Mutating a nanobody against Gloeobacter Gsl4224

The starting design is a nanobody that the modelling cannot place with any certainty on its target, the Gsl4224 protein from Gloeobacter.

Target sequence, possibly one domain of the protein: MTVTLQKVETEIIEILMEMTADWDLDVEQIQPQTSLVEELEFASIDYVHLVVEIEEHFQRKLDFSELILRDGKYVSDISVQELVNFVTRKLNQD

Starting nanobody: QVQLVESGGGLVQAGGSLRLSCAASGFTFSTYLMAWYRQAPGKEREWVAAILGNGDLIKYADSVKGRFTISRDNAKNTVYLQMNSLKPEDTAVYYCYVDDRREYWGQGTQVTVSA

Co-folded model of the target and the binder:
Amino acid sequence: MTVTLQKVETEIIEILMEMTADWDLDVEQIQPQTSLVEELEFASIDYVHLVVEIEEHFQRKLDFSELILRDGKYVSDISVQELVNFVTRKLNQD
Amino acid sequence: QVQLVESGGGLVQAGGSLRLSCAASGFTFSTYLMAWYRQAPGKEREWVAAILGNGDLIKYADSVKGRFTISRDNAKNTVYLQMNSLKPEDTAVYYCYVDDRREYWGQGTQVTVSA
């Protein structure tokens, strides 16, 4: 399967908008530079929900541990762009 | 108060197996990151394996892939490390770790693998 980075970005932003719709955030728009923890206020459970939503949407296992964990710990934060780059790369590897 | 208690360490010959357990309390177990680390004499503490959710995300250090298996039993608030095909270089104190807004560590359990 071959997907464009722009298509993945659009779909990831829609997923993030749906997840955060009732979180009462100060963010007006989710953009590539938007941070998941600092700006969208992700907690540990939200990473699990995000992984499930993305893998269900694309019907693929993507091994998100490569993105969200470093040496057994959560990375401090992830941008939307980093998330989109990761998902695009994984979808195009097969 | 988060409390982590490791057990299952001991002395075993190379090629043998051990199963470590970490009983956890003081938080909602199913939603947080749990991991195992180890520290050999004279070395820095290193990550071994991690598990998140009901096993939705599992990762291993390269040095233990295929030999170690991390698992969790949310009903018992316990995380396990099954260690097979043990080598002398696996000798270390093994620590249970959780990230529940703060980092928490257990007291450790000694694993010694003799040649």

All structures and binding outcomes here come from computation, not experiment. Residues are numbered sequentially along each chain, not by an antibody scheme. Each step mutates the working design, the best nanobody so far, and is compared with it.

Step 1. What does I58A/Y97N, in CDR2 and CDR3, do?

Result: Predicted affinity is lower. Both side chains shrink, but neither version has a reliable binding position, so contacts cannot explain the drop. The starting design stays.

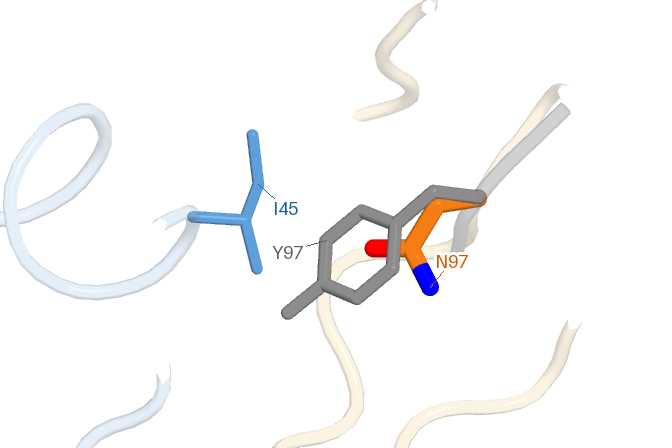
Y97N near target Ile45, with the old binder overlaid on the new pose; in the close-ups the old side chain is gray, the new one orange and the target blue. The close-ups each come from a single predicted structure, whose polar contacts are dashed; some don't hold up in repeat predictions, and the text doesn't count them.

Step 2. How does L33Y/L57F/Y97S, spread across the three CDRs, fare?

Result: It lowers predicted affinity. Two leucines become aromatic and a tyrosine becomes small, yet the placement remains too uncertain to say why. The mutations are dropped.

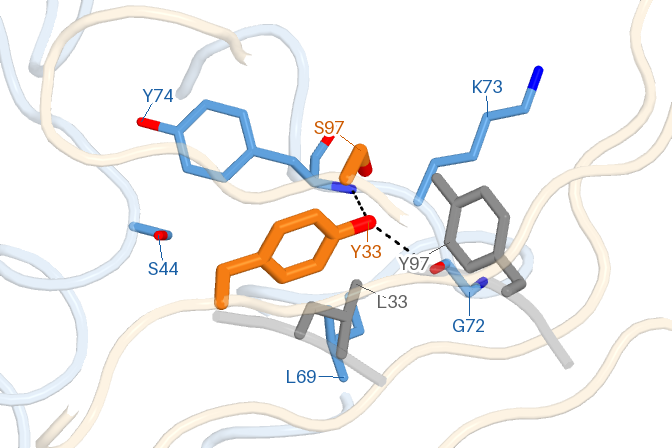
L33Y/Y97S beside target Ser44, Leu69, Gly72, Lys73 and Tyr74.

Step 3. What follows from D56L/L57I in CDR2?

Result: Predicted affinity is higher, and a well-defined complex appears. Binder Leu56 rests on the target's helical Val48 and Val51, while Ile57 lies against target Phe64 and Ser65. Leucine probably suits the greasy valines better than a charged aspartate, though neither mutation is tested alone. Both enter the working design.

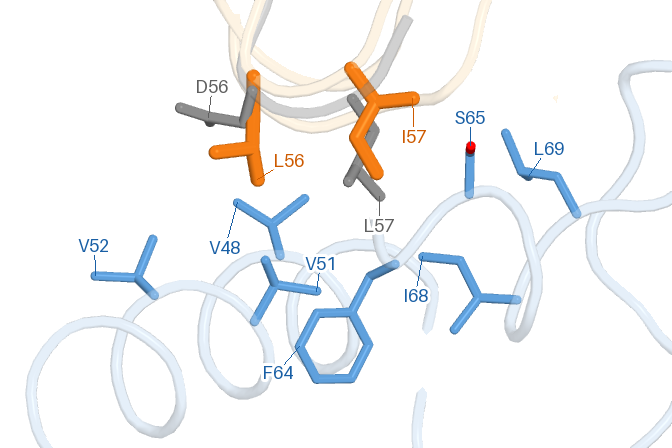
D56L/L57I with target Val48, Val51, Val52, Phe64 and Ser65.

Step 4. What happens with T31Y/L33P/L52Y, in CDR1 and CDR2?

Result: Predicted affinity is far lower, and the placement becomes uncertain again. Beforehand, binder Thr31 meets target Ile45, Leu33 nestles against target Leu69, Lys73 and Tyr74, and Leu52 leans on target Val48 and Tyr74. The tyrosines may crowd these sites, or proline may distort the backbone. None is kept.

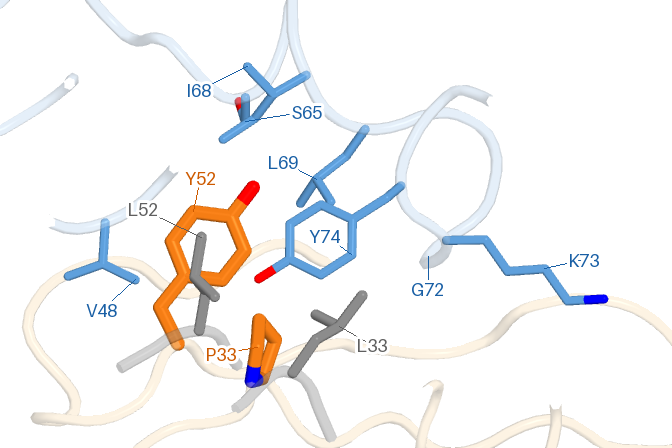
L33P/L52Y overlaid on the earlier pose, near target Val48, Leu69, Lys73 and Tyr74.

Step 5. What is the effect of R101W in CDR3?

Result: Predicted affinity rises. The arginine only grazes target Ser44, whereas the tryptophan settles against target Val37, Ala43, Ser44, Tyr47 and Tyr74 and hydrogen-bonds to the backbone of Phe42. A broad ring with a hydrogen-bond donor seems well matched to this largely nonpolar site. Binder Asp99 also gains a hydrogen bond to the target's Tyr74 backbone, and Asp100 one to target Ser44. Trp101 is carried forward.

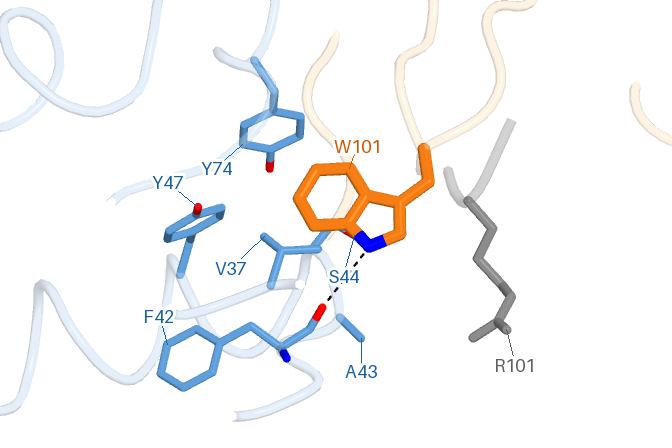
R101W, with the old binder overlaid on the new pose, among target Val37, Phe42, Ala43, Ser44, Tyr47 and Tyr74.

Step 6. How does L33M in CDR1 compare?

Result: It gives much lower predicted affinity and no dependable pose. Methionine is hydrophobic like leucine, but longer and unbranched, so the fit against target Leu69, Lys73 and Tyr74 probably depends on shape. Leu33 stays.

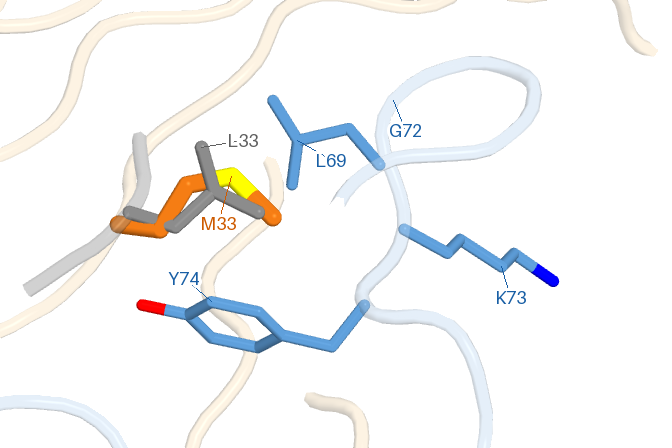
L33M beside target Leu69, Gly72, Lys73 and Tyr74.

Step 7. What does D99L in CDR3 do?

Result: Predicted affinity falls sharply, and the complex is no longer well defined. Binder Asp99 rests against target Tyr74 and hydrogen-bonds to its backbone. Leucine is similar in size but has no polar group, which may suit this spot poorly. The aspartate remains.

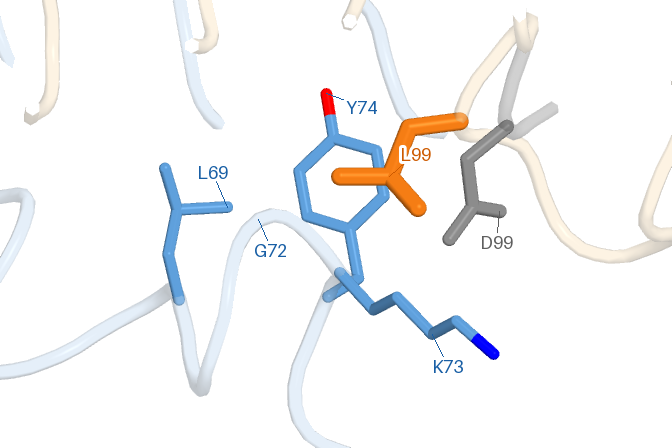
D99L overlaid on the earlier pose, near target Lys73 and Tyr74.

Step 8. What comes of G53E/L56Q/D99E, in CDR2 and CDR3?

Result: Far lower predicted affinity, with no trustworthy placement. Binder Gly53 only brushes target Val48, while Leu56 covers target Val48, Val51 and Val52, so glutamate and glutamine would bring polar groups to a nonpolar surface. Glu99 keeps its charge but may be too long for the fit at target Tyr74. Any of these could contribute, and all are discarded.

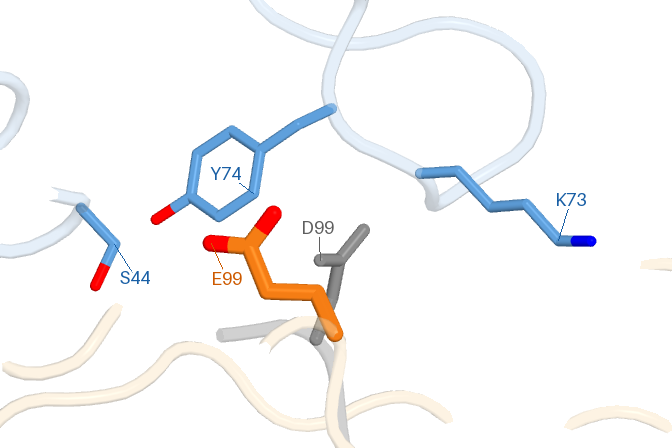
D99E overlaid on the earlier pose, near target Ser44, Lys73 and Tyr74.

Step 9. What happens with L33I in CDR1?

Result: Predicted affinity is much lower. Isoleucine still meets target Leu69, Lys73 and Tyr74, though binder Tyr37 loses its hydrogen bond to the backbone of target Asp71. Branching closer to the backbone may disturb the fit, but the contacts hardly explain so large a fall. Leucine is retained.

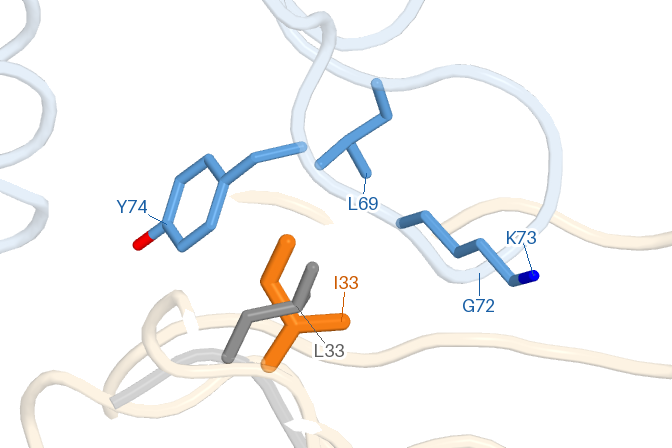
L33I next to target Leu69, Gly72, Lys73 and Tyr74.

Step 10. How does T31N/Y32H/M34A in CDR1 fare?

Result: Predicted affinity is higher. Binder Asn31 only skims target Ile45 and Val48, where threonine sat firmly on Ile45. His32 grazes target Ser44 as tyrosine did, and position 34 has no lasting target contact either way. The hydrogen bonds from binder Asp99 and Asp100 disappear, so the contacts do not account for the gain. All three mutations join the working design.

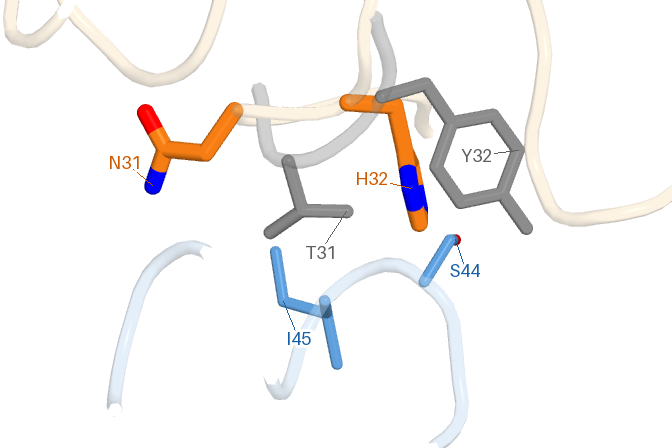
T31N/Y32H beside target Ser44 and Ile45.

Step 11. What follows from L33I/L56Q, in CDR1 and CDR2?

Result: Predicted affinity drops steeply, and the nanobody cannot be placed reliably. Leu33's contacts with target Leu69, Lys73 and Tyr74 and Leu56's with the target valines are both at stake. Since L33I alone costs heavily in step 9, the glutamine's share is unknown. Both leucines stay.

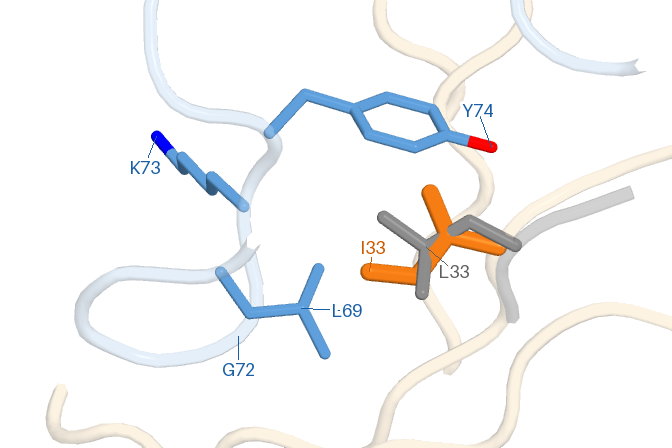
L33I with target Leu69, Gly72, Lys73 and Tyr74.

Step 12. What is the effect of E103D in CDR3?

Result: The mutation gives higher predicted affinity. Both acids form a salt bridge with target Lys73, but the shorter one may let the interface settle differently. Binder Tyr97 gains a hydrogen bond to that lysine, Ala35 meets target Gly72, and Lys59 meets target Ser65. Binder Tyr37 gives up its contact with Lys73 and its bond to the target's Asp71 backbone, so that bond appears dispensable. Asp103 is kept.

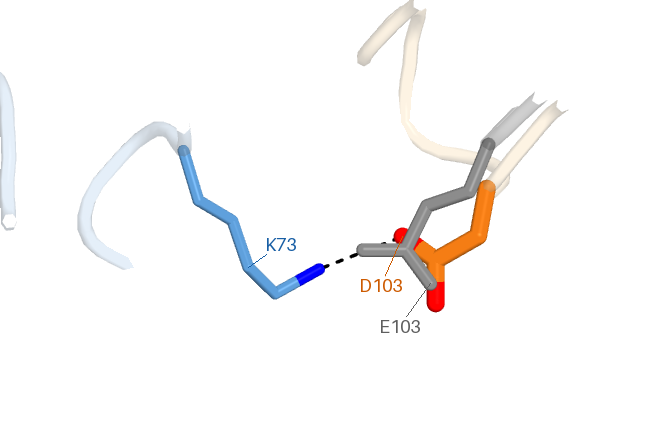
E103D beside target Lys73.

Step 13. How does L33I compare in this working design?

Result: Predicted affinity is again far lower, and the pose is uncertain. Leucine still seems to fit target Leu69, Lys73 and Tyr74 in a way its isomer cannot, so it remains.

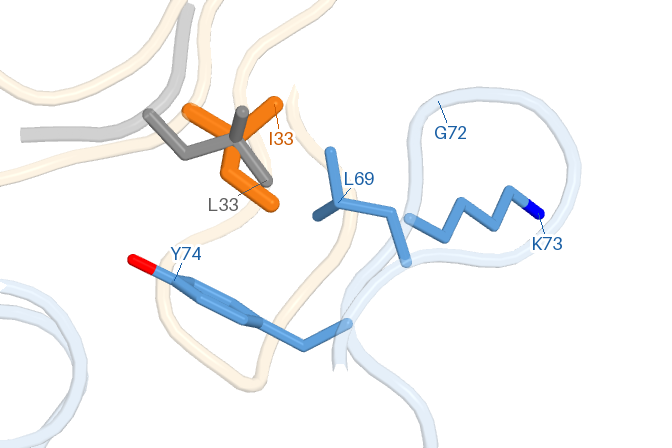
L33I near target Leu69, Gly72, Lys73 and Tyr74.

Step 14. What does A35M/Y97D/W101Q, in CDR1 and CDR3, do?

Result: It greatly lowers predicted affinity and leaves no convincing complex. Methionine may be too big where binder Ala35 meets target Gly72, and aspartate may not reach target Lys73 as Tyr97 does. Glutamine lacks the ring that Trp101 lays against target Val37, Tyr47 and Tyr74. These effects cannot be separated, and the set is dropped.

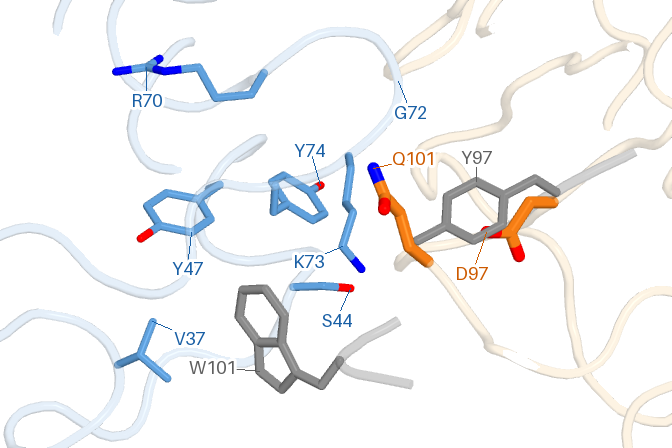
Y97D/W101Q overlaid on the earlier pose, near target Val37, Tyr47, Lys73 and Tyr74.

Step 15. What comes of L52F/K59Y/D103R, in CDR2 and CDR3?

Result: Predicted affinity is much lower, with the placement in doubt. Rings replace binder Leu52, against target Val48 and Tyr74, and Lys59, against target Ser65, and may crowd them. Arg103 puts a positive charge where the salt bridge to target Lys73 needs a negative one. No single cause is isolated, and nothing is kept.

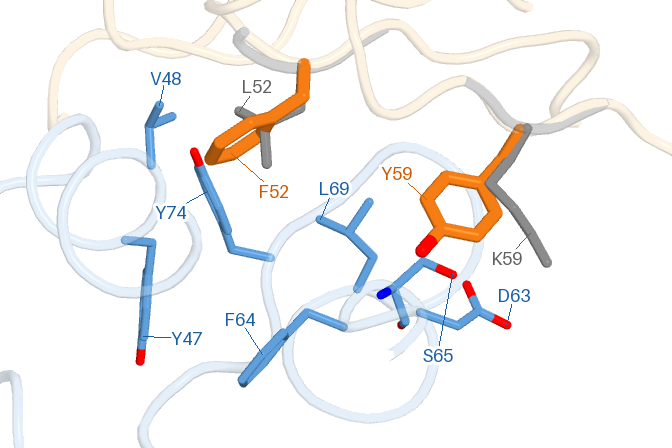
L52F/K59Y overlaid on the earlier pose, near target Val48, Ser65 and Tyr74.

Step 16. What happens with D99S/W101R in CDR3?

Result: Predicted affinity is lower, though the nanobody keeps a defined position. Binder Ser99 only brushes target Ser44 and Tyr74, lacking the Tyr74 backbone bond that Asp99 has regained. Arg101 touches target Ala43 and bonds to the Glu41 backbone, but covers much less than tryptophan, a likely cost given step 5. Elsewhere, binder Asn31 gains contact with target Ser44 and Ile45, and Tyr37 bonds to target Asp71 again, while His32, Ala35 and Tyr97 lose their holds on target Ile45, Gly72 and Lys73. The working design stands.

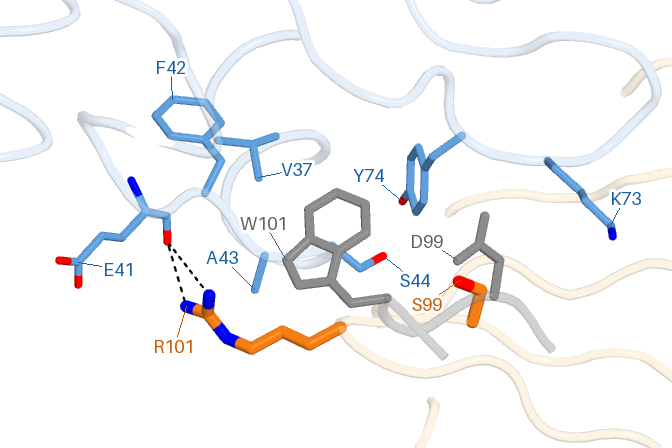
D99S/W101R with target Glu41, Ala43, Ser44 and Tyr74.

The best design overall comes from step 12 and carries T31N/Y32H/M34A/D56L/L57I/R101W/E103D. Its predicted affinity is far higher than the start's, and its interface is modelled with confidence.

Final nanobody: QVQLVESGGGLVQAGGSLRLSCAASGFTFSNHLAAWYRQAPGKEREWVAAILGNGLIIKYADSVKGRFTISRDNAKNTVYLQMNSLKPEDTAVYYCYVDDWRDYWGQGTQVTVSA

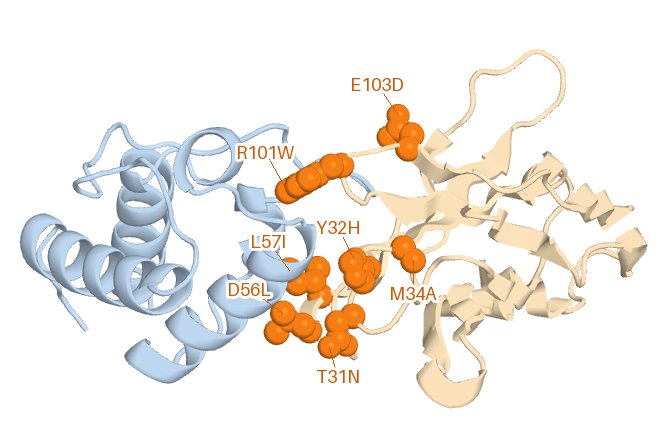
The whole final complex, with the target pale blue, the binder pale orange and side chains that differ from the start as orange spheres.

On the target's helices, the predictions favor aliphatic side chains from CDR2: Leu56 over target Val48, Val51 and Val52, Ile57 against target Phe64 and Ser65, and Leu52 at target Val48 and Tyr74. They also favor tryptophan at binder position 101, spanning target Val37, Tyr47 and Tyr74 and bonding to the Phe42 backbone.

At the target loop from Leu69 to Tyr74, they favor leucine specifically at binder position 33, aspartate at 99 beside Tyr74, and aspartate over glutamate at 103 facing Lys73. Binder Tyr97 also bonds to that lysine, while Ala35 and framework Trp47 rest against target Gly72. Further support comes from binder His32 on target Ile45, Asp100 on Ser44 and Lys59 on Ser65.

The clearest things to avoid are methionine or isoleucine at binder position 33, leucine at 99 and arginine at 101. The predictions also disfavor aromatics at 52, polar residues at 56 and a positive charge at 103, though that evidence comes only from combined mutations.